Researcher: What surface of the target does this nanobody cover?

Modeller: It covers a patch of helices and adjoining loops on a bacterial AMP-binding enzyme C-terminal domain-containing protein, where hydrophobic side chains lie among charged ones. All the structures and binding effects here are computed predictions, not laboratory measurements.

Researcher: The target sequence is: MIKAGGIWVSPVEVEATLMLHPAVLECGVVGAPDDDGLIKPKAYVVFKEGVTVNEELMTDVKLFVKKTIAPYKFPRWIEQIDELPKTATGKIQRYKLRQIAEAKK

The starting nanobody is: EVQLVESGGGLVQPGGSLRLSCAASGFTFSDYIMSWVRQAPGKGLEWIGRIIYMGFTEYNPSLKSLVTISRDNSKNTLYLQMNSLRAEDTATYYCATENLDNGGPTYGYWGQGTTVTVSS

Backbone model:
């Protein structure tokens, strides 16, 4: 769970919404601080093979999520990533995604 | 009143091309995922493809090389470009709104259809 603005947001629910978009292969959602230090949801998206990733696609994905999920659950950031960090058993390592999100600040 | 009106159908020779249009009114077109679906005489419905809000498309794999879907949100119009047409592409072509959710795709509003006949 991510606490965003005093409201709990499920990373799994946001991830499931993103995966309804036909271009999305998989994704991981973590909490990341905004400029004021407030934790907001940030999504990292891996796209399917053969998909051209550009600004139009990223806008399409953002609009799709915005129209599908409750507004308070909408991730503040959605970024493309080539692969998600995983354990040997294939589980997403969200702590590594948080480290990536913090390093880019 | 919601309306979807297809146009551009007609008689075309094998190997030819045709562009169909679907004019939308009575709803906010840019808020909808749109689909093209066809029905050959005596057959069931066959999904052609869909287009998401800003233009991302997904196609029936069997038709992917022959069709291109586009939309112009400023004109509330959906398009289907068909190339290298064959007799088996003879059908009534429909546009429809589509919802994608956890239960799978469902259709909302439908047009009346436009007929394409591919014949020499």
């Amino acid at each position: 769970m991510i606490k965003a603005g005093g409201i709990w947001v499920s990373p799994v629910e946001v991830e499931a919404t993103l995966m309804l978009h036909p271009a999305v292969l998989e994704c991981g959602v973590v909490g990341a601080p905004d400029d004021d230090g407030l934790i907001k949801p940030k999504a990292y998206v891996v796209f399917k093979e053969g998909v051209t990733v550009n600004e139009e696609l990223m806008t399409d994905v953002k609009l799709f999520v915005k129209k599908t999920i409750a507004p308070y659950k909408f991730p503040r950031w959605i970024e493309q990533i080539d692969e998600l960090p995983k354990t040997a058993t294939g589980k997403i390592q969200r702590y590594k995604l948080r480290q990536i999100a913090e390093a880019k600040k | 009143e919601v309306q979807l009106v297809e146009s551009g159908g007609g008689l075309v020779q094998p190997g030819g091309s045709l562009r169909l249009s679907c004019a939308a009114s009575g709803f906010t077109f840019s808020d909808y995922i749109m689909s093209w679906v066809r029905q050959a005489p005596g057959k069931g419905l066959e999904w052609i493809g869909r287009i998401i809000y800003m233009g991302f498309t997904e196609y029936n794999p069997s038709l992917k090389s022959l069709v291109t879907i586009s939309r112009d949100n400023s004109k509330n119009t959906l398009y289907l470009q068909m190339n290298s047409l064959r007799a088996e592409d003879t059908a009534t072509y429909y546009c429809a709104t589509e919802n994608l959710d956890n239960g799978g795709p469902t259709y909302g509003y439908w047009g009346q259809g436009t007929t394409v006949t591919v014949s020499s």

Numbering each chain sequentially, with no antibody scheme, how do the two meet?

Modeller: Mostly through the binder's CDR2 loop. Its Ile52, Tyr53, Met54, Phe56 and Glu58 lie against the target, and the backbone of Met54, Gly55 and Phe56 hydrogen-bonds to target Asp60. In CDR1, Asp31 forms a salt bridge with target Lys67, while Ile33 joins Leu100 of CDR3 against target Phe64.

Researcher: Call the best design at each point the parent. What happens when the binder takes Ile33 to Arg, Tyr53 to Trp and Gly55 to Ala together?

Modeller: That variant is predicted to bind worse, so the starting design stays the parent. The mutations involve the contacts of Ile33 with target Phe64, Tyr53 with target Leu63, Phe64 and Lys67, and Gly55 with target Asp60. Added charge or bulk could disturb these, but the variant has no reliable pose, and no single mutation can be blamed.

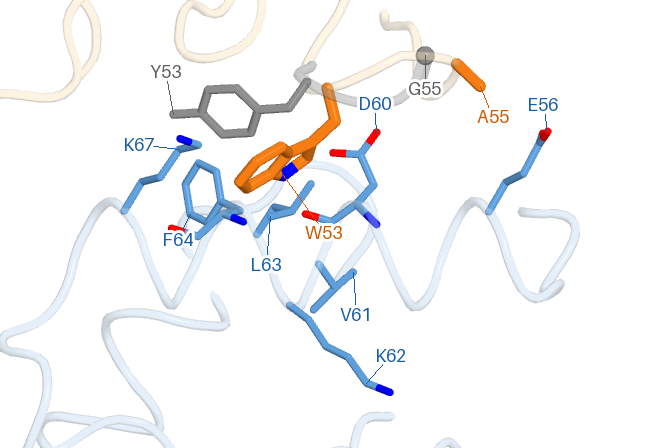
Tyr53 to Trp and Gly55 to Ala are overlaid on the parent's pose, old side chains gray and new ones orange, with target residues including Asp60, Leu63, Phe64 and Lys67 in blue. In every panel, a dashed line is a polar contact in that particular model; the discussion ignores those that don't recur across predictions.

Researcher: What about Glu58 to Asn, in CDR2?

Modeller: It underperforms badly in silico and is dropped. Glu58 rests against target Pro22, and the shorter, uncharged asparagine may not reach as far. The prediction cannot place this variant with confidence, however, and that contact hardly explains so large a loss.

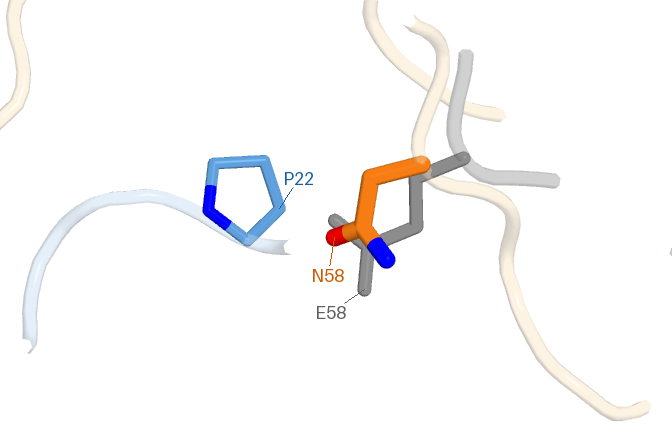
Glu58 to Asn is shown beside target Pro22.

Researcher: And Met54 to Tyr in the same loop?

Modeller: This mutation is expected to reduce affinity, so methionine stays. Its flexible chain lies along target Thr59, Asp60 and Leu63. A rigid ring may fit that helix surface less easily, though there is no dependable structure of the variant to confirm it.

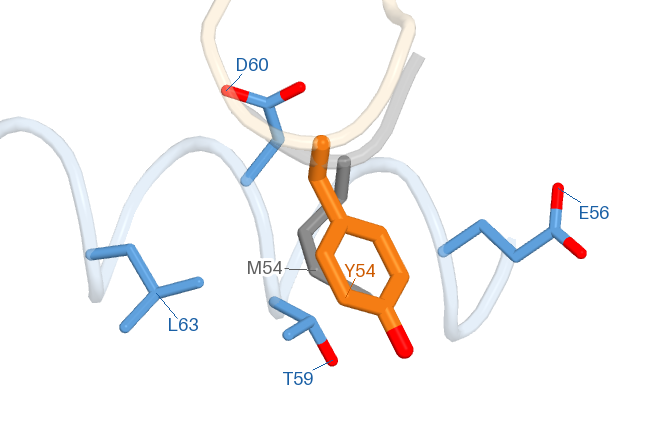
Met54 to Tyr appears with target Glu56, Thr59, Asp60 and Leu63.

Researcher: How does Gly55 to Tyr fare?

Modeller: It is predicted to bind far worse and is set aside. The backbone of Gly55 hydrogen-bonds to target Asp60, whereas the variant's placement is uncertain. Glycine allows tight turns and close approaches, so a large side chain plausibly distorts the loop or pushes it away from the aspartate.

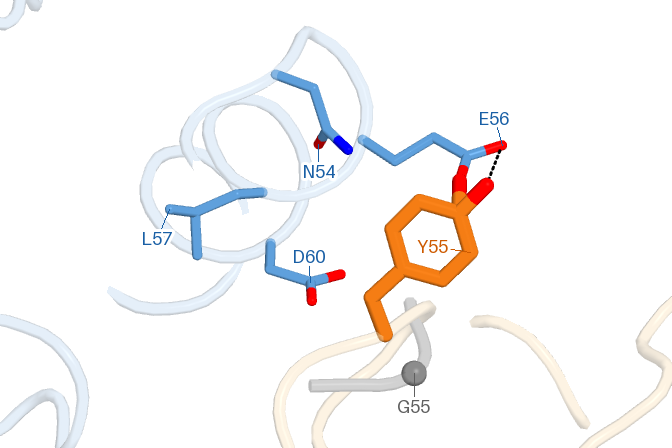
Gly55 to Tyr is drawn near target Asn54, Glu56, Leu57 and Asp60.

Researcher: What does Tyr53 to Asp do?

Modeller: A large reduction in affinity is expected, and the parent stands. Tyr53 spreads its ring over target Leu63, Phe64 and Lys67. Aspartate could in principle pair with the lysine, but no convincing complex emerges. It probably gives up too much nonpolar surface, and it would bring a negative charge near target Asp60.

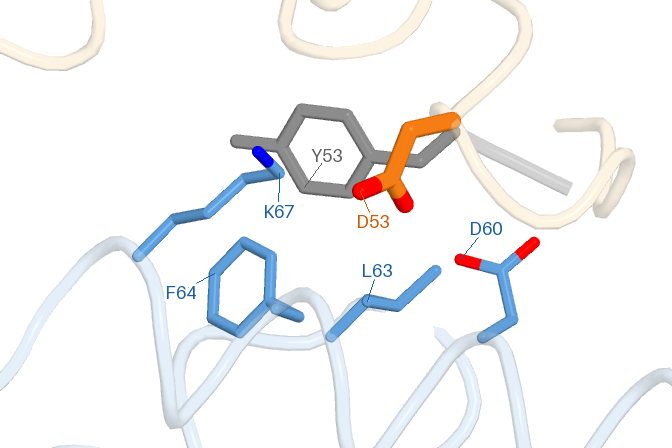
Tyr53 to Asp is laid onto the parent's pose beside target Asp60, Leu63, Phe64 and Lys67.

Researcher: Suppose Ile52 to Ala comes with two CDR3 mutations, Asp101 to Asn and Asn102 to Phe.

Modeller: Predicted binding is about the same, and the variant is not carried forward. Ile52 sits against target Pro22 and Asp60, while alanine only grazes His21 and Asp60. Binder Phe56 also loses its backbone hydrogen bond to that aspartate. In CDR3, position 101 skims target Leu20 either way, but Phe102 settles against target Ala16, Thr17 and Leu20, where asparagine had scarcely any contact. A gain in one loop may be offsetting a loss in the other.

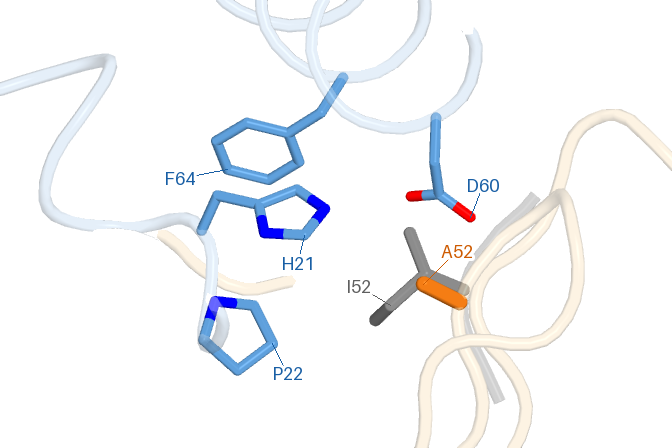
Ile52 to Ala is shown with target His21, Pro22, Asp60 and Phe64.

Researcher: And Asn102 to Ile by itself?

Modeller: This variant outperforms the parent in silico and takes its place. Asparagine only brushes target Leu20, whereas isoleucine packs against it. A branched hydrocarbon is a natural partner for an exposed leucine, and shielding both from water is the likely benefit.

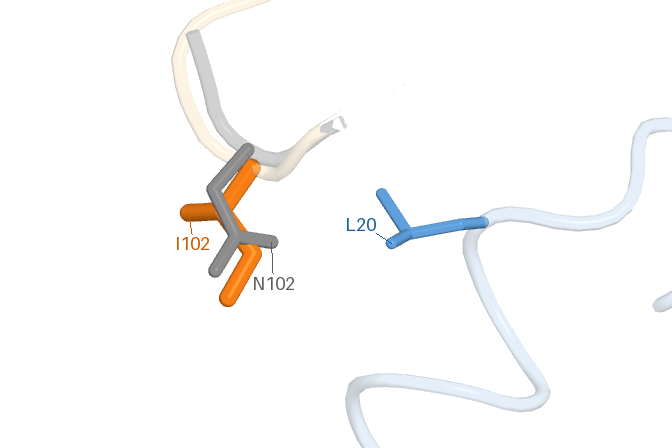
Asn102 to Ile appears next to target Leu20.

Researcher: With Ile102 in place, what comes of Tyr53 to Arg, Phe56 to Leu and Glu58 to Asp?

Modeller: Together they are expected to reduce affinity sharply, and none is kept. In the parent, Phe56 nestles among target His21, Pro22, Ala23, Val51 and Leu57, with Tyr53 on the helix and Glu58 at target Pro22. Removing both rings and shortening the acid probably strips away much of that packing, but the variant's contacts are unresolved and the effects cannot be separated.

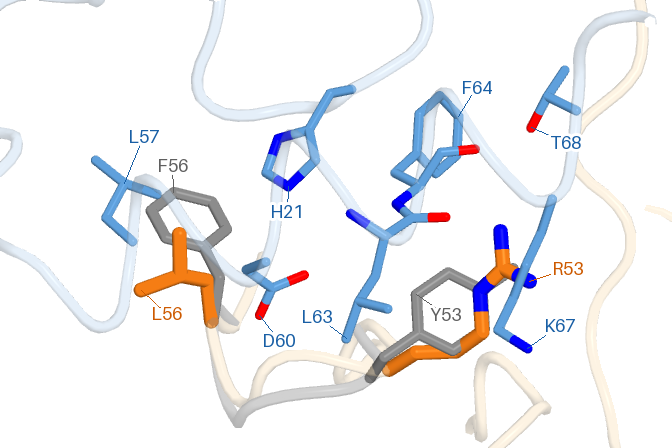
Phe56 to Leu and Tyr53 to Arg are overlaid on the parent's pose near target His21, Leu57, Asp60, Leu63, Phe64 and Lys67.

Researcher: What about Tyr53 to Asn?

Modeller: It is predicted to bind much worse, so tyrosine remains. No trustworthy pose replaces the ring's contacts with target Leu63, Phe64 and Lys67. Since asparagine is neutral, charge alone is unlikely to explain the aspartate result. Both are probably too small and polar for this surface.

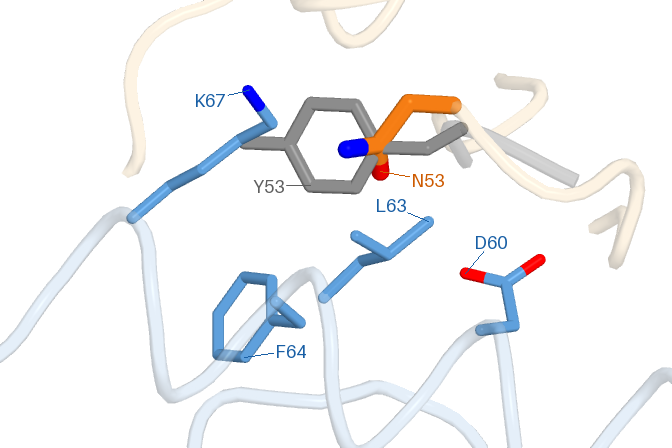
Tyr53 to Asn is placed on the parent's pose with target Asp60, Leu63, Phe64 and Lys67.

Researcher: How about combining Gly55 to His, Phe56 to Lys and Leu100 to Phe?

Modeller: The combination underperforms by a wide margin in silico and is discarded. It adds bulk where Gly55 approaches target Asp60, puts a charge in the largely nonpolar site of Phe56, and enlarges the residue facing target Phe64. Any of these might hurt, and the modelled complex is too uncertain to say which.

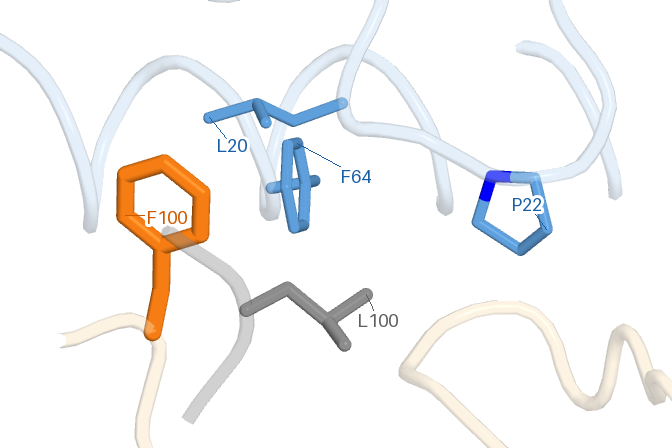
Leu100 to Phe is superimposed on the parent's pose by target Leu20, Pro22 and Phe64.

Researcher: What is the result of Ile52 to Phe?

Modeller: It is expected to enhance affinity, and Phe52 joins Ile102 in the new parent. Just before this mutation, Ile52 contacts target His21, Pro22 and Asp60. The ring keeps those and reaches Phe64 as well, spanning the target's loop and helix. That fuller packing seems to outweigh binder Met54 losing touch with target Leu63.

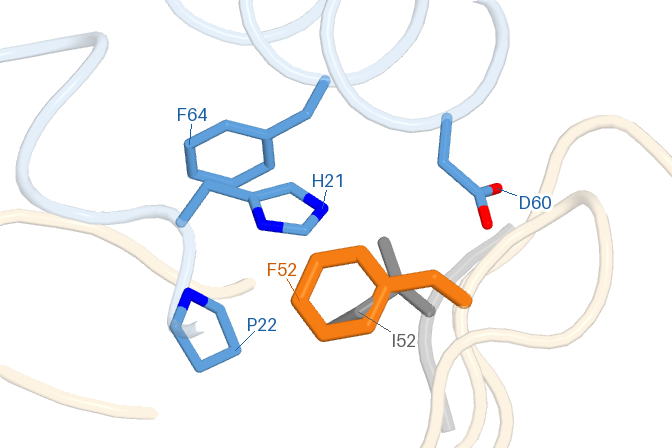
Ile52 to Phe is drawn among target His21, Pro22, Asp60 and Phe64.

Researcher: And Asp101 to Thr, in CDR3?

Modeller: Expected affinity is essentially unchanged, so the parent keeps aspartate. Asp101 makes only glancing contact with target Leu20 and Thr68, and threonine just skims Leu20. The position appears too peripheral for this exchange to matter much.

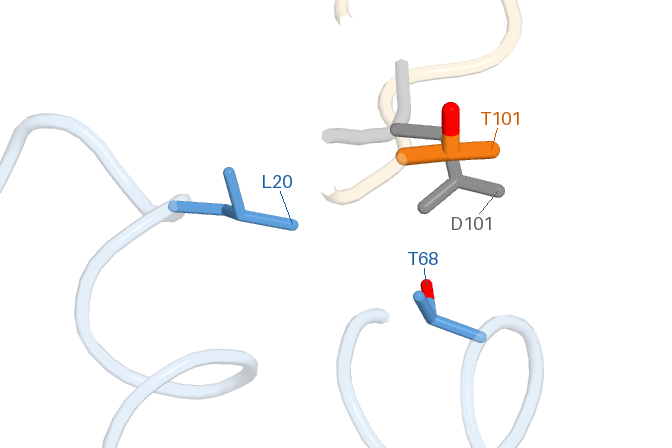
Asp101 to Thr is shown near target Leu20 and Thr68.

Researcher: What if CDR2 takes Phe52 to Trp, Met54 to Arg and Phe56 to Gln?

Modeller: Far worse binding is predicted, leaving the parent as it is. Tryptophan may overfill the space between target Pro22 and Phe64, arginine brings a long charged chain to target Thr59 and Asp60, and glutamine removes the ring beside target His21 and Leu57. Without a credible pose or separate variants, these remain possibilities.

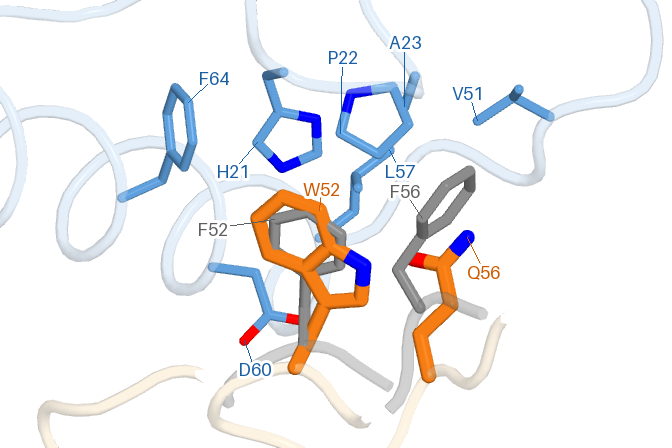
Phe52 to Trp and Phe56 to Gln appear with target His21, Pro22, Ala23, Val51, Leu57, Asp60 and Phe64.

Researcher: How does Tyr53 to Arg do on its own?

Modeller: It underperforms heavily in silico and is rejected. In this parent, Tyr53 hydrogen-bonds through its backbone to target Asp60, besides covering Leu63, Phe64 and Lys67. The arginine variant cannot be positioned reliably. Length evidently does not substitute for the ring, and the positive charge may be unwelcome beside the lysine.

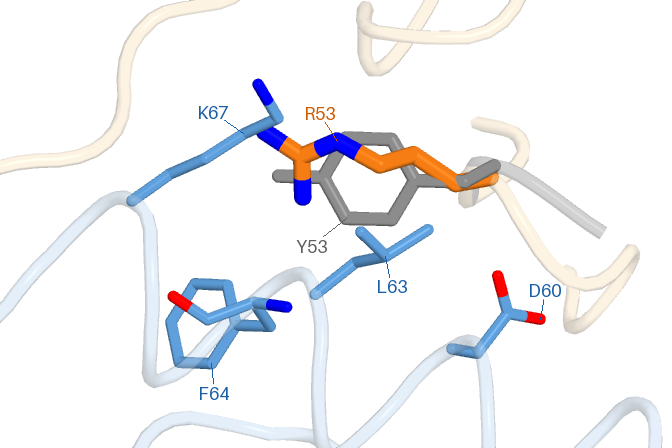
Tyr53 to Arg is laid over the parent's pose alongside target Asp60, Leu63, Phe64 and Lys67.

Researcher: And Tyr53 to Trp alone?

Modeller: That is also predicted to bind far worse, and Tyr53 stays. Tryptophan retains the backbone hydrogen bond and the same packing partners, but its neighbours change. Binder Asp31 no longer packs against target Lys67, Ile33 leaves target Phe64, and Phe52 leaves target His21, although Phe56 gains packing with target Asp60. The larger ring seems to fit at the expense of the surrounding interface, so being aromatic is not enough.

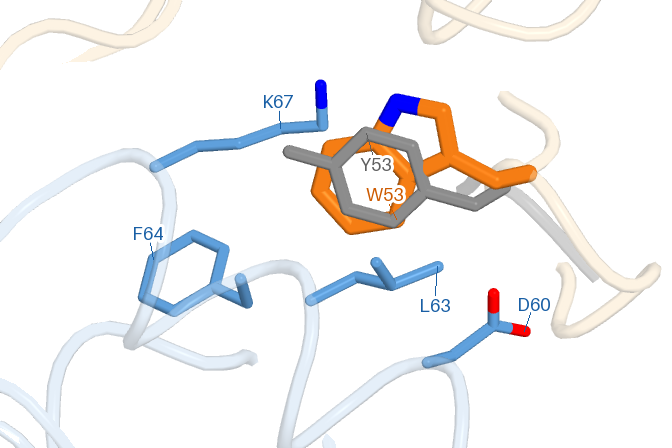
Tyr53 to Trp is shown against target Asp60, Leu63, Phe64 and Lys67.

Researcher: What happens with Met54 to Val, Phe56 to Tyr and Asp101 to Thr?

Modeller: The variant is predicted to bind better, and all three mutations pass into the parent. Val54 keeps methionine's contacts with target Thr59 and Asp60. Tyr56 holds on to target His21, Ala23 and Leu57, gives up Pro22 and Val51, and now leans on Asp60. Both positions retain their backbone hydrogen bonds, and Thr101 only brushes target Leu20.

Elsewhere, binder Leu100 gains target Pro22, while packing is lost between Asp31 and target Lys67 and between Phe52 and target Phe64. These trades do not clearly explain the improvement. Thr101 makes little difference alone, which points toward the CDR2 pair or the combination, but no individual mutation earns the credit.

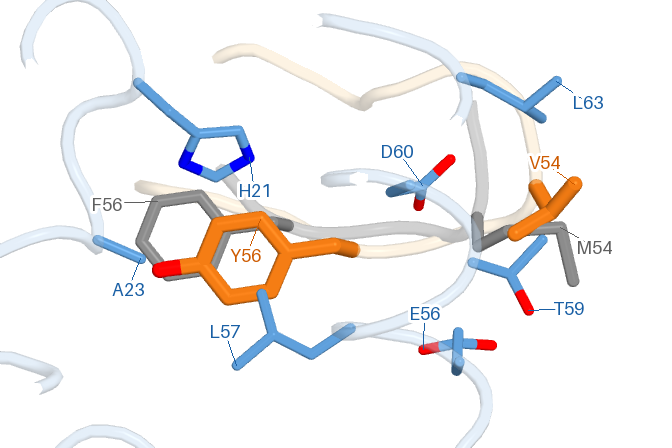
Phe56 to Tyr and Met54 to Val are drawn with target residues including His21, Ala23, Leu57, Thr59 and Asp60.

Researcher: What about Leu100 to Tyr, in CDR3?

Modeller: It is expected to reduce affinity, so leucine is retained. Both side chains lie against target Pro22 and Phe64, and binder Phe52 even regains its contact with Phe64. The contacts do not account for the loss, though a larger ring with a polar tip may suit this spot less well.

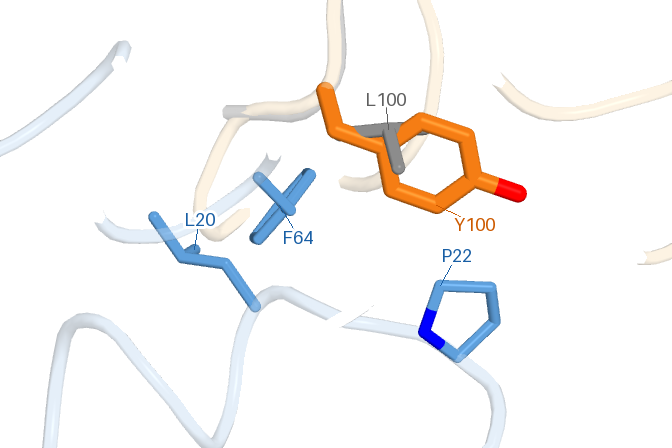
Leu100 to Tyr appears beside target Leu20, Pro22 and Phe64.

Researcher: Which design comes out best overall?

Modeller: The one carrying Ile52 to Phe, Met54 to Val, Phe56 to Tyr, Asp101 to Thr and Asn102 to Ile. It is predicted to bind far better than the start, with moderate confidence in the modelled interface.

Its sequence is: EVQLVESGGGLVQPGGSLRLSCAASGFTFSDYIMSWVRQAPGKGLEWIGRIFYVGYTEYNPSLKSLVTISRDNSKNTLYLQMNSLRAEDTATYYCATENLTIGGPTYGYWGQGTTVTVSS

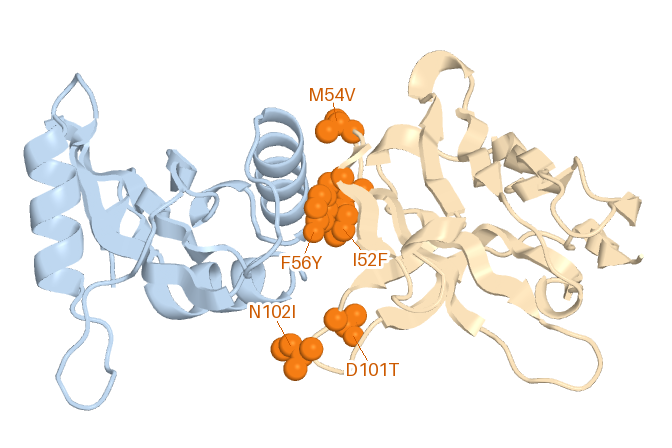
The whole final complex shows the target in pale blue and the binder in pale orange, with side chains that differ from the start as orange spheres.

Researcher: So what does this target want from a binder?

Modeller: The predictions favor a CDR2 whose backbone, from position 53 to 56, hydrogen-bonds to target Asp60, with well-fitted rings around it. That means Phe52 against target His21 and Pro22, Tyr53 across target Leu63, Phe64 and Lys67, and glycine at 55. They also favor an aromatic residue at 56, with Tyr56 and a compact Val54 in the best combination.

Around that core, they favor aliphatic side chains in CDR3, with Leu100 on target Pro22 and Phe64 and Ile102 on target Leu20, while position 101 is more tolerant. The best design also keeps Glu58 on target Pro22, Ile33 on target Phe64 and the salt bridge from Asp31 to target Lys67.

The predictions argue against replacing binder Tyr53 with a small polar residue, a charged one or tryptophan, against asparagine at 58, and against tyrosine at 54, 55 or 100. Extra hydrophobic contact appears to help where there is room for it and the CDR2 backbone can stay on target Asp60.